Designing a minibinder for a SnoaL-like domain

The site on this SnoaL-like domain-containing protein posed a problem of mixed chemistry. Its strands and loops set aliphatic and aromatic side chains among acidic and basic ones, so a binder had to cover an oily surface while accommodating nearby charges. The starting design was a 64-residue minibinder with two helices joined by a loop.

Target sequence: MSEQVTVETLKDFLEAFNRHDLDAIMSYFADDCIFYMPRGAKPRGNRYVGKAEVRAGLASRFEGIPDVHYGNDQHWICGDLGVSEWILTGTTKSGQQLEVRGVDLLEFAGGKIIRKDSFWKILE

Starting binder: MTQREIEYLENYEELPEMPENLIETLRELQKKHGIDNEEFFEEMKGRFEAVFEDNVELLRRFYS

The predicted pose of the binder on its target:
Amino acid sequence: MSEQVTVETLKDFLEAFNRHDLDAIMSYFADDCIFYMPRGAKPRGNRYVGKAEVRAGLASRFEGIPDVHYGNDQHWICGDLGVSEWILTGTTKSGQQLEVRGVDLLEFAGGKIIRKDSFWKILE
Amino acid sequence: MTQREIEYLENYEELPEMPENLIETLRELQKKHGIDNEEFFEEMKGRFEAVFEDNVELLRRFYS
Repeated sequence: MSEQVTVETLKDFLEAFNRHDLDAIMSYFADDCIFYMPRGAKPRGNRYVGKAEVRAGLASRFEGIPDVHYGNDQHWICGDLGVSEWILTGTTKSGQQLEVRGVDLLEFAGGKIIRKDSFWKILE
Repeated sequence: MTQREIEYLENYEELPEMPENLIETLRELQKKHGIDNEEFFEEMKGRFEAVFEDNVELLRRFYS
């Protein structure tokens, strides 16, 4: 069984975000995963541990920005490490148009995400 | 200067440290996984720095 992740893996993962398909997104995560949310609105950011917390956080993202889309993407893989760069677009509930460049640092084990760090900042 | 402005600037003075935190994490993960790939490290470091600079400029526009 191949445990190697590829650029195609990262592209497919991001496309699941673009479909807002929580089941597909969560299928990429290990049970004991950690997701470090962006620090833009707060000095320390939020940390989610385990699939249930990660799913809830992502569901809130899609509720908050119903048209969120990650485009103009580029990906790199080195062994069990992946990096994705993208441009987030969407409309906040207040009607503001967003265009934010961001990056994810991903750690894999057994072909699943065990750690995801995101770096993008929007202050309201 | 108001207290809110002081707190904002203090938090955003830490933003220059944000690329270093992610860069340091990358270094730690490469060591953890036995990845000896300096070219990958340098390219990703450059990407993290570029994204950080864009976000700092965006934040300044919101508060200028």

All structures and binding effects were computed, not measured, and may be mistaken. Each mutant was built on the baseline, the best design so far, and compared with it.

The first mutant carried L22M, F52Y and N55H. In helix 1, L22 had rested on target L105, D117 and F119; in helix 2, F52 had met target F119, and N55 target W120. Grafting these replacements onto the starting design improved its predicted grip, and the mutant became the baseline. In a shifted pose, M22 covered target V103 and L105, Y52 lacked a steady partner, and F62 reached target L123. H55 lay against target V100, F119 and K121 and hydrogen-bonded to the K121 backbone. A ring able both to pack and to hydrogen-bond may suit that spot, though its contribution was not isolated.

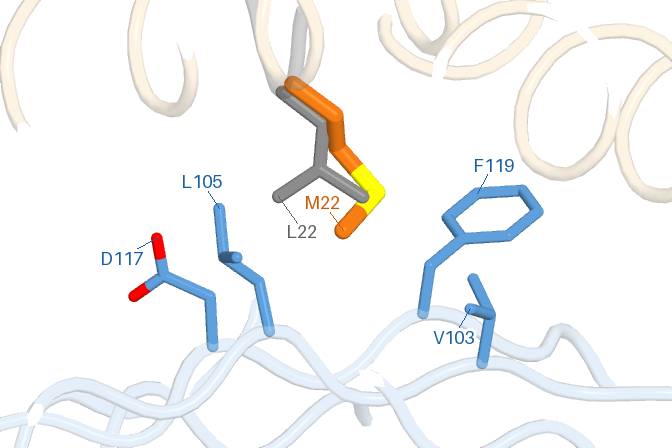
L22M beside target V103, L105, D117 and F119, with the old side chain gray, the new one orange and target residues blue. In every panel, a dashed line is a polar contact in that particular model; a bond that most other predictions lack is treated as absent in the text.

Next came E14F and V51R. E14 had formed a salt bridge with target R44, while V51 had nestled among target E85, R101, G102, V103 and F119. After these replacements, the binder showed a large loss in predicted affinity. The pose moved, and F14 only grazed target W120 and I122. R51 paired with target E85 but sat near the positive R101 and left V103 and F119, suggesting that a salt bridge was a poor substitute for compact nonpolar packing.

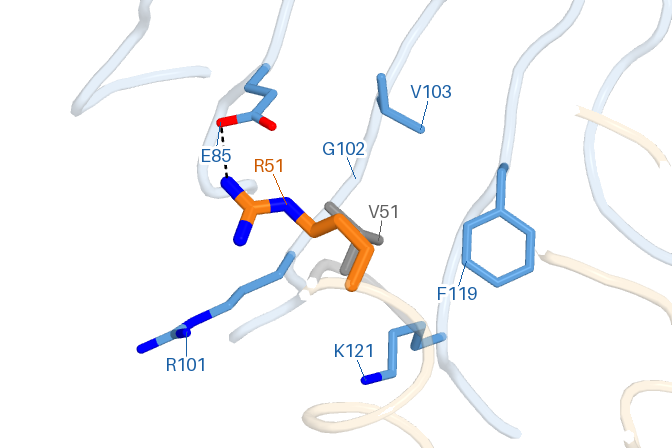
V51R among target E85, R101, V103 and F119.

E14Y, L26Y and K32H replaced the salt-bridge partner of target R44, a leucine on target L105 and the salt-bridge partner of target E107. With them, the modelled hold loosened sharply. No reliable pose emerged, so the cost of removing both charges or enlarging the leucine remained conjecture.

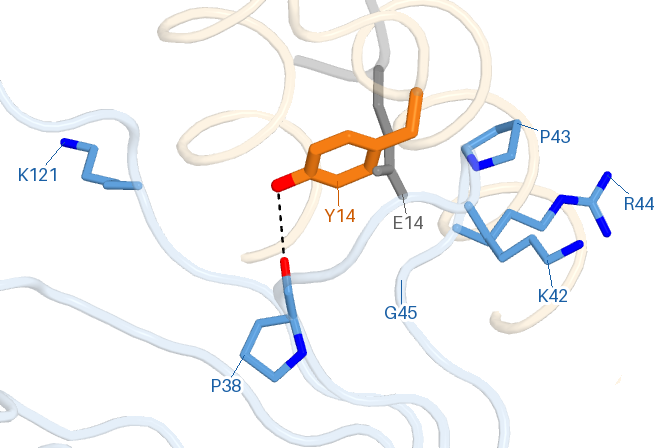
E14Y near target P43, R44 and K121.

Y8R, L15K and F62R put positive charges where Y8 and F62 had touched target L123, and L15 target F119. Grafting them on left the predicted grip about the same, and the baseline stood. R8 and K15 found no lasting partners, R62 brushed target L123 and E124, and H55 lost its hydrogen bond. The old contacts appeared dispensable in this design.

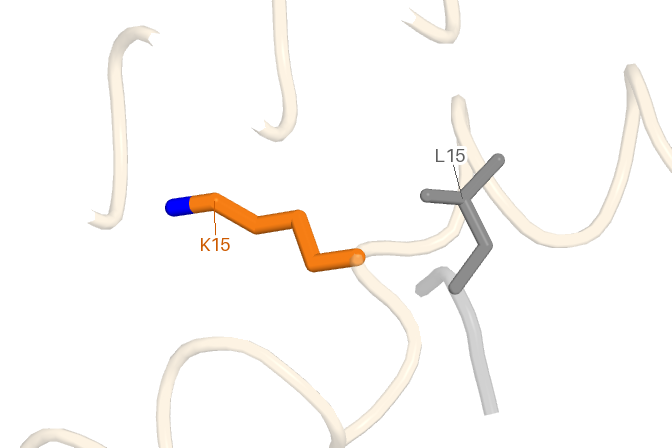
L15K, with the old binder laid onto the new pose and no target residue close enough to draw.

L29F, Q30D and F48Q followed. L29 had lain against target L81, L105 and E107, Q30 had skimmed target L81, and F48 had covered target V83 and V103. Afterward, computed affinity fell far below the baseline. The binder could not be placed with confidence; crowding at position 29 or polarity at 48 may have spoiled its fit to the nonpolar strands.

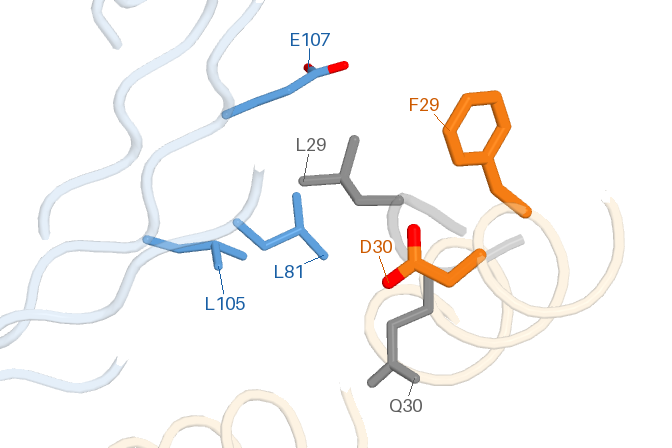
L29F and Q30D, laid onto the earlier pose beside target L81, L105 and E107.

N11Q, P19L and R60E altered residues with no steady target contact. With them, the predicted hold tightened greatly, and all three entered the baseline. Q11 reached target K121 and L19 met target F119, while E60 stayed free. Binder E17, Y52 and L58 picked up target P43, F119 and V100, respectively, whereas Y8, F48 and V51 let go of target L123, V83 and E85. Exchanging proline for leucine may have steadied helix 1 while adding nonpolar surface, but the gain belonged to the set.

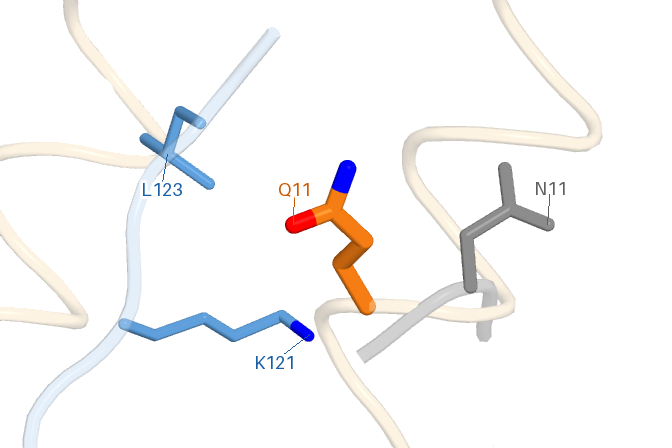
N11Q beside target K121 and L123.

The next mutant combined E14P and N37T. E14 by now paired with target K121, and N37 in the loop leaned on target C78. Grafting in the pair greatly loosened the modelled grip. There was no trustworthy pose, although proline would be expected both to remove the salt bridge and to disturb the helix.

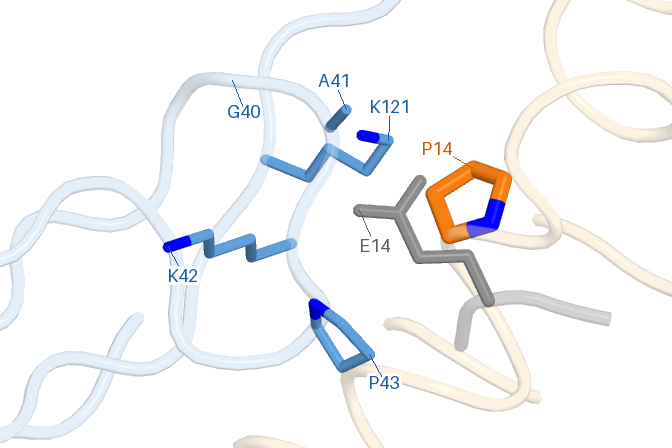
E14P, laid onto the earlier pose near target P43 and K121.

E43L, A50E and D54S all lay in helix 2. E43 had hydrogen-bonded to target W76, A50 had lacked a regular partner, and D54 had bridged to target R101. After the replacements, the binder showed a steep loss in expected affinity. No dependable structure was available to explain it.

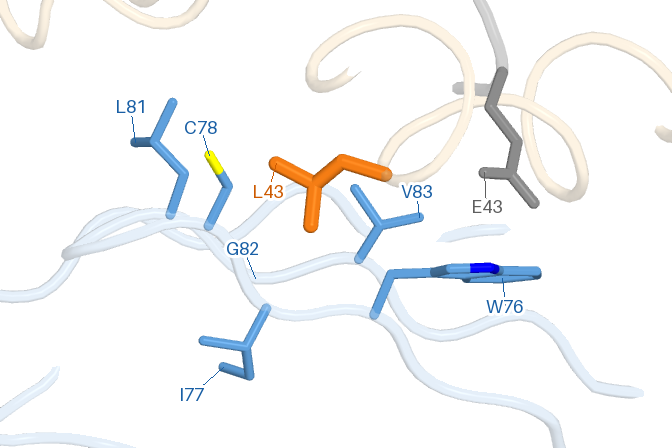
E43L, laid onto the earlier pose near target W76, C78 and V83.

P16R and L58A replaced a proline without steady contacts and a leucine resting on target V100. With them, the computed hold tightened, giving a new baseline. R16 remained unengaged and A58 just reached target L123. Elsewhere, Q11 gained a hydrogen bond to target K121, L15 settled against the same lysine, and V51 regained target E85, while L19 left target F119 and H55 left target V100. The benefit seemed indirect, perhaps from removing another helical proline.

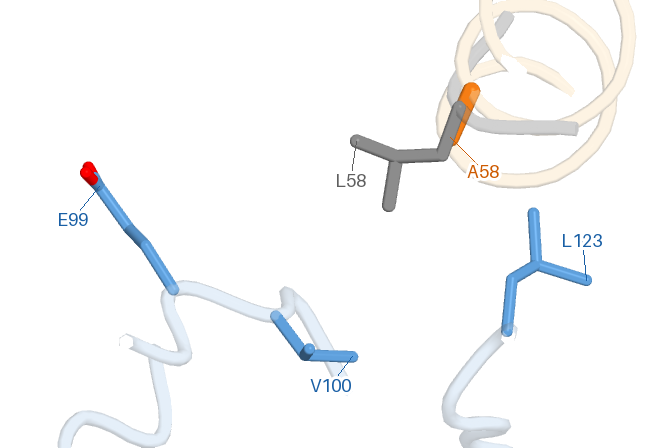
L58A near target E99, V100 and L123.

Q11K, V51S and L59M changed the glutamine bonded to target K121, the valine seated by target V103 and F119, and a leucine on target L123. Grafting them on weakened the predicted grip severely. M59 kept its partner, but K11 had none, and E14 lost its salt bridge. S51 left the valine's seat and hydrogen-bonded to target W120. As with arginine, a polar residue seemed ill suited to position 51, though repulsion between K11 and target K121 could also have mattered.

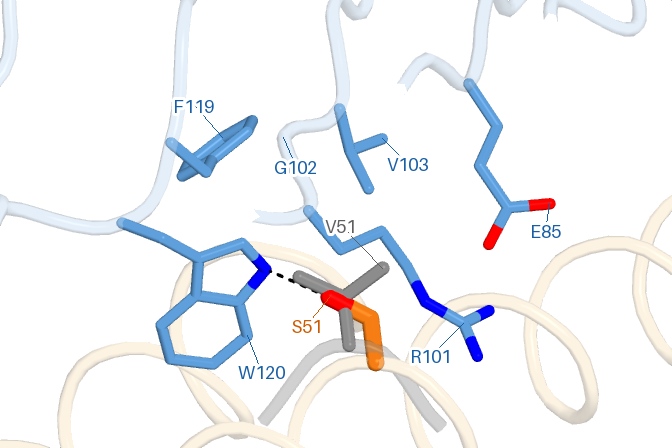
V51S with target E85, V103, F119 and W120.

T25L, F40M and R47Y came next. T25 had hydrogen-bonded to target R44 and touched target L105, and F40 had covered target C78 and L81. R47 had lain on target W76, paired with target E85 near R101. After these replacements, predicted affinity dropped heavily. With the pose uncertain, lost polar bonds could not be separated from altered packing.

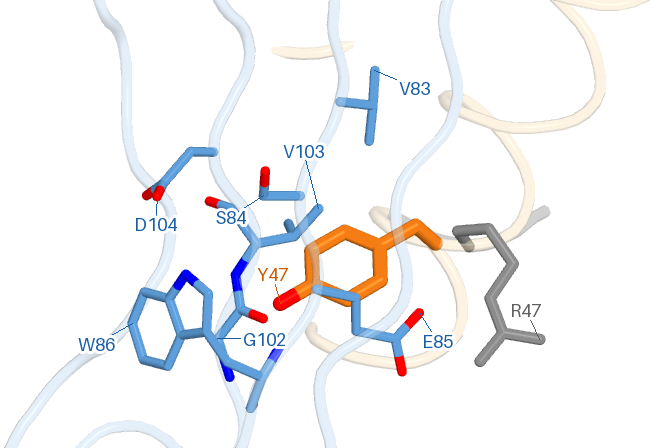
R47Y, laid onto the earlier pose near target V83, E85 and V103.

L29K and A50E put charges in place of the leucine against target L81, L105 and E107 and the unengaged alanine. With them, the modelled hold became much looser. K29 kept those neighbours and added a salt bridge to target E107, but the pose shifted, and M22, L26 and V51 lost target D117, L105 and G102, respectively. Charge beside the target's leucines may have been costly. A50E was also suspect, having now appeared in two large predicted losses.

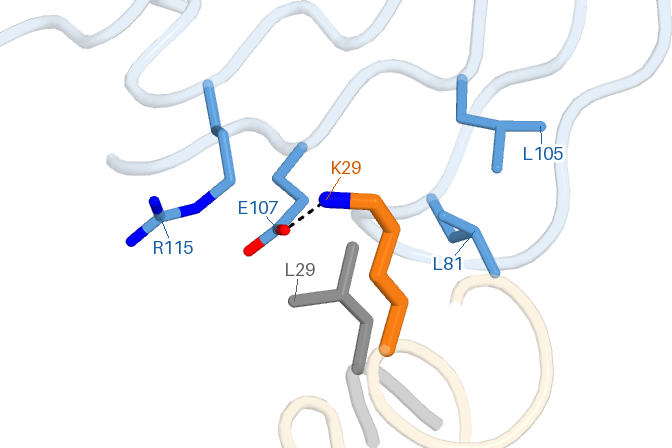
L29K among target L81, L105, E107 and R115.

E14L, L29V and M44K removed the charge facing target K121, shortened the leucine on target L81 and L105, and replaced a methionine on target W76 and V83. Grafting them on left a far weaker predicted grip. No convincing pose resulted. Lysine on a nonpolar patch was a plausible cause, but every mutant at positions 14 or 29 had fared poorly too.

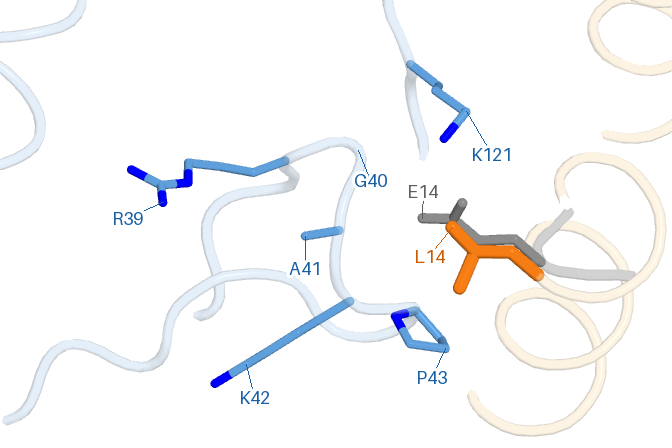
E14L, laid onto the earlier pose near target P43 and K121.

L26V, F48W and L59A resized side chains that had touched target L105, V103 and L123, respectively. Afterward, the binder showed much lower computed affinity. V26 kept its contact, A59 lost its own, and W48 spanned target V103 and L105 with a hydrogen bond to target E85. Despite new packing elsewhere, Q11 and E14 both lost their bonds to target K121, suggesting that the changed shapes disturbed helix 1.

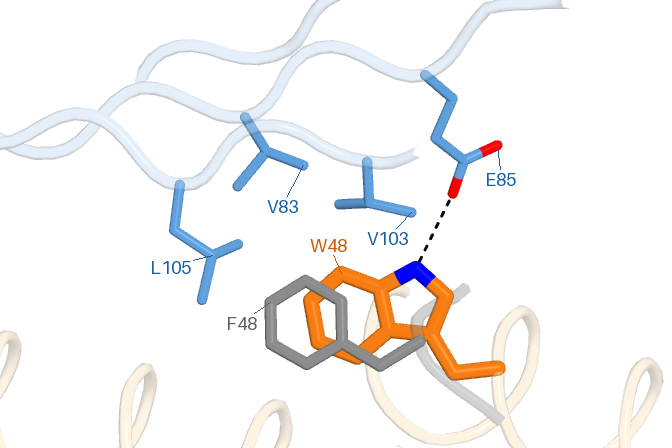
F48W among target V83, E85, V103 and L105.

Q30M, R47E and D54S replaced the glutamine skimming target L81 and the salt-bridge partners of target E85 and R101. With them, the predicted hold was essentially unchanged, and they were not kept. M30 still only skimmed, and S54 touched target R101. E47 stayed on target W76 and bridged to target R101, while lying near the like-charged E85. Opposite target charges side by side may let position 47 carry either sign, and E47 may have compensated for losing D54.

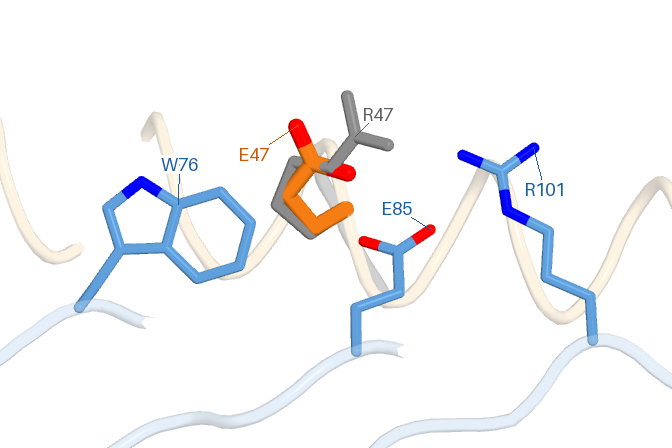
R47E beside target W76, E85 and R101.

N21L and E43N changed an asparagine against target R44 and the glutamate bonded to target W76. Grafting them on left the expected grip about level, so the baseline remained. L21 lay on target P43 and R44, while N43 made no lasting contact. Either the hydrogen bond mattered little or the added packing offset its loss.

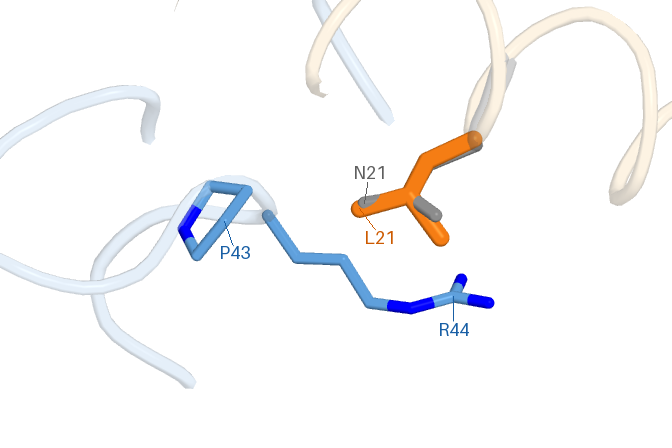
N21L beside target P43 and R44.

The best design overall carried N11Q, P16R, P19L, L22M, F52Y, N55H, L58A and R60E. It was predicted to bind far better than the start, with a confidently modelled interface.

Final binder: MTQREIEYLEQYEELREMLENMIETLRELQKKHGIDNEEFFEEMKGRFEAVYEDHVEALERFYS

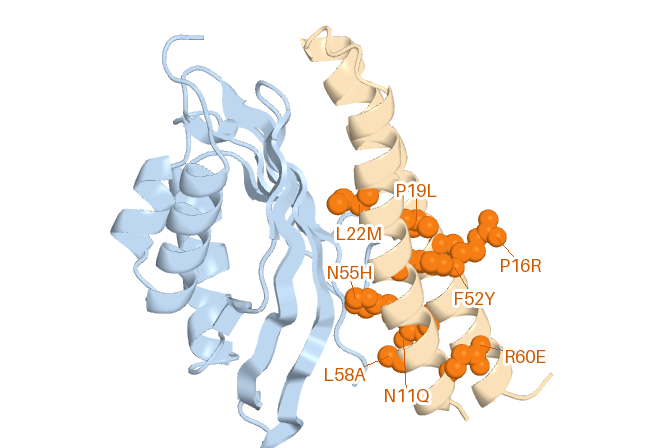
The final complex, with the target pale blue, the binder pale orange and side chains that differ from the start as orange spheres.

The predictions favored a nonpolar binder face fitted to the target's strands: leucines at 26 and 29 on target L105, F40 on target C78 and L81, M44 on target W76 and V83, F48 on target V103, and a compact V51 by target V103 and F119. Around it they favored Q11, E14 and H55 making polar bonds to target K121, T25 bonded to target R44, K32 paired with target E107, and a first helix without prolines at 16 and 19. Position 47 accepted either charge in the combinations tried. The predictions disfavored mutants that removed E14, made 44 or 51 polar, or resized 26, 29 or 48, even when a new salt bridge or hydrogen bond appeared. Because replacements always came in groups, each of these preferences remained an inference.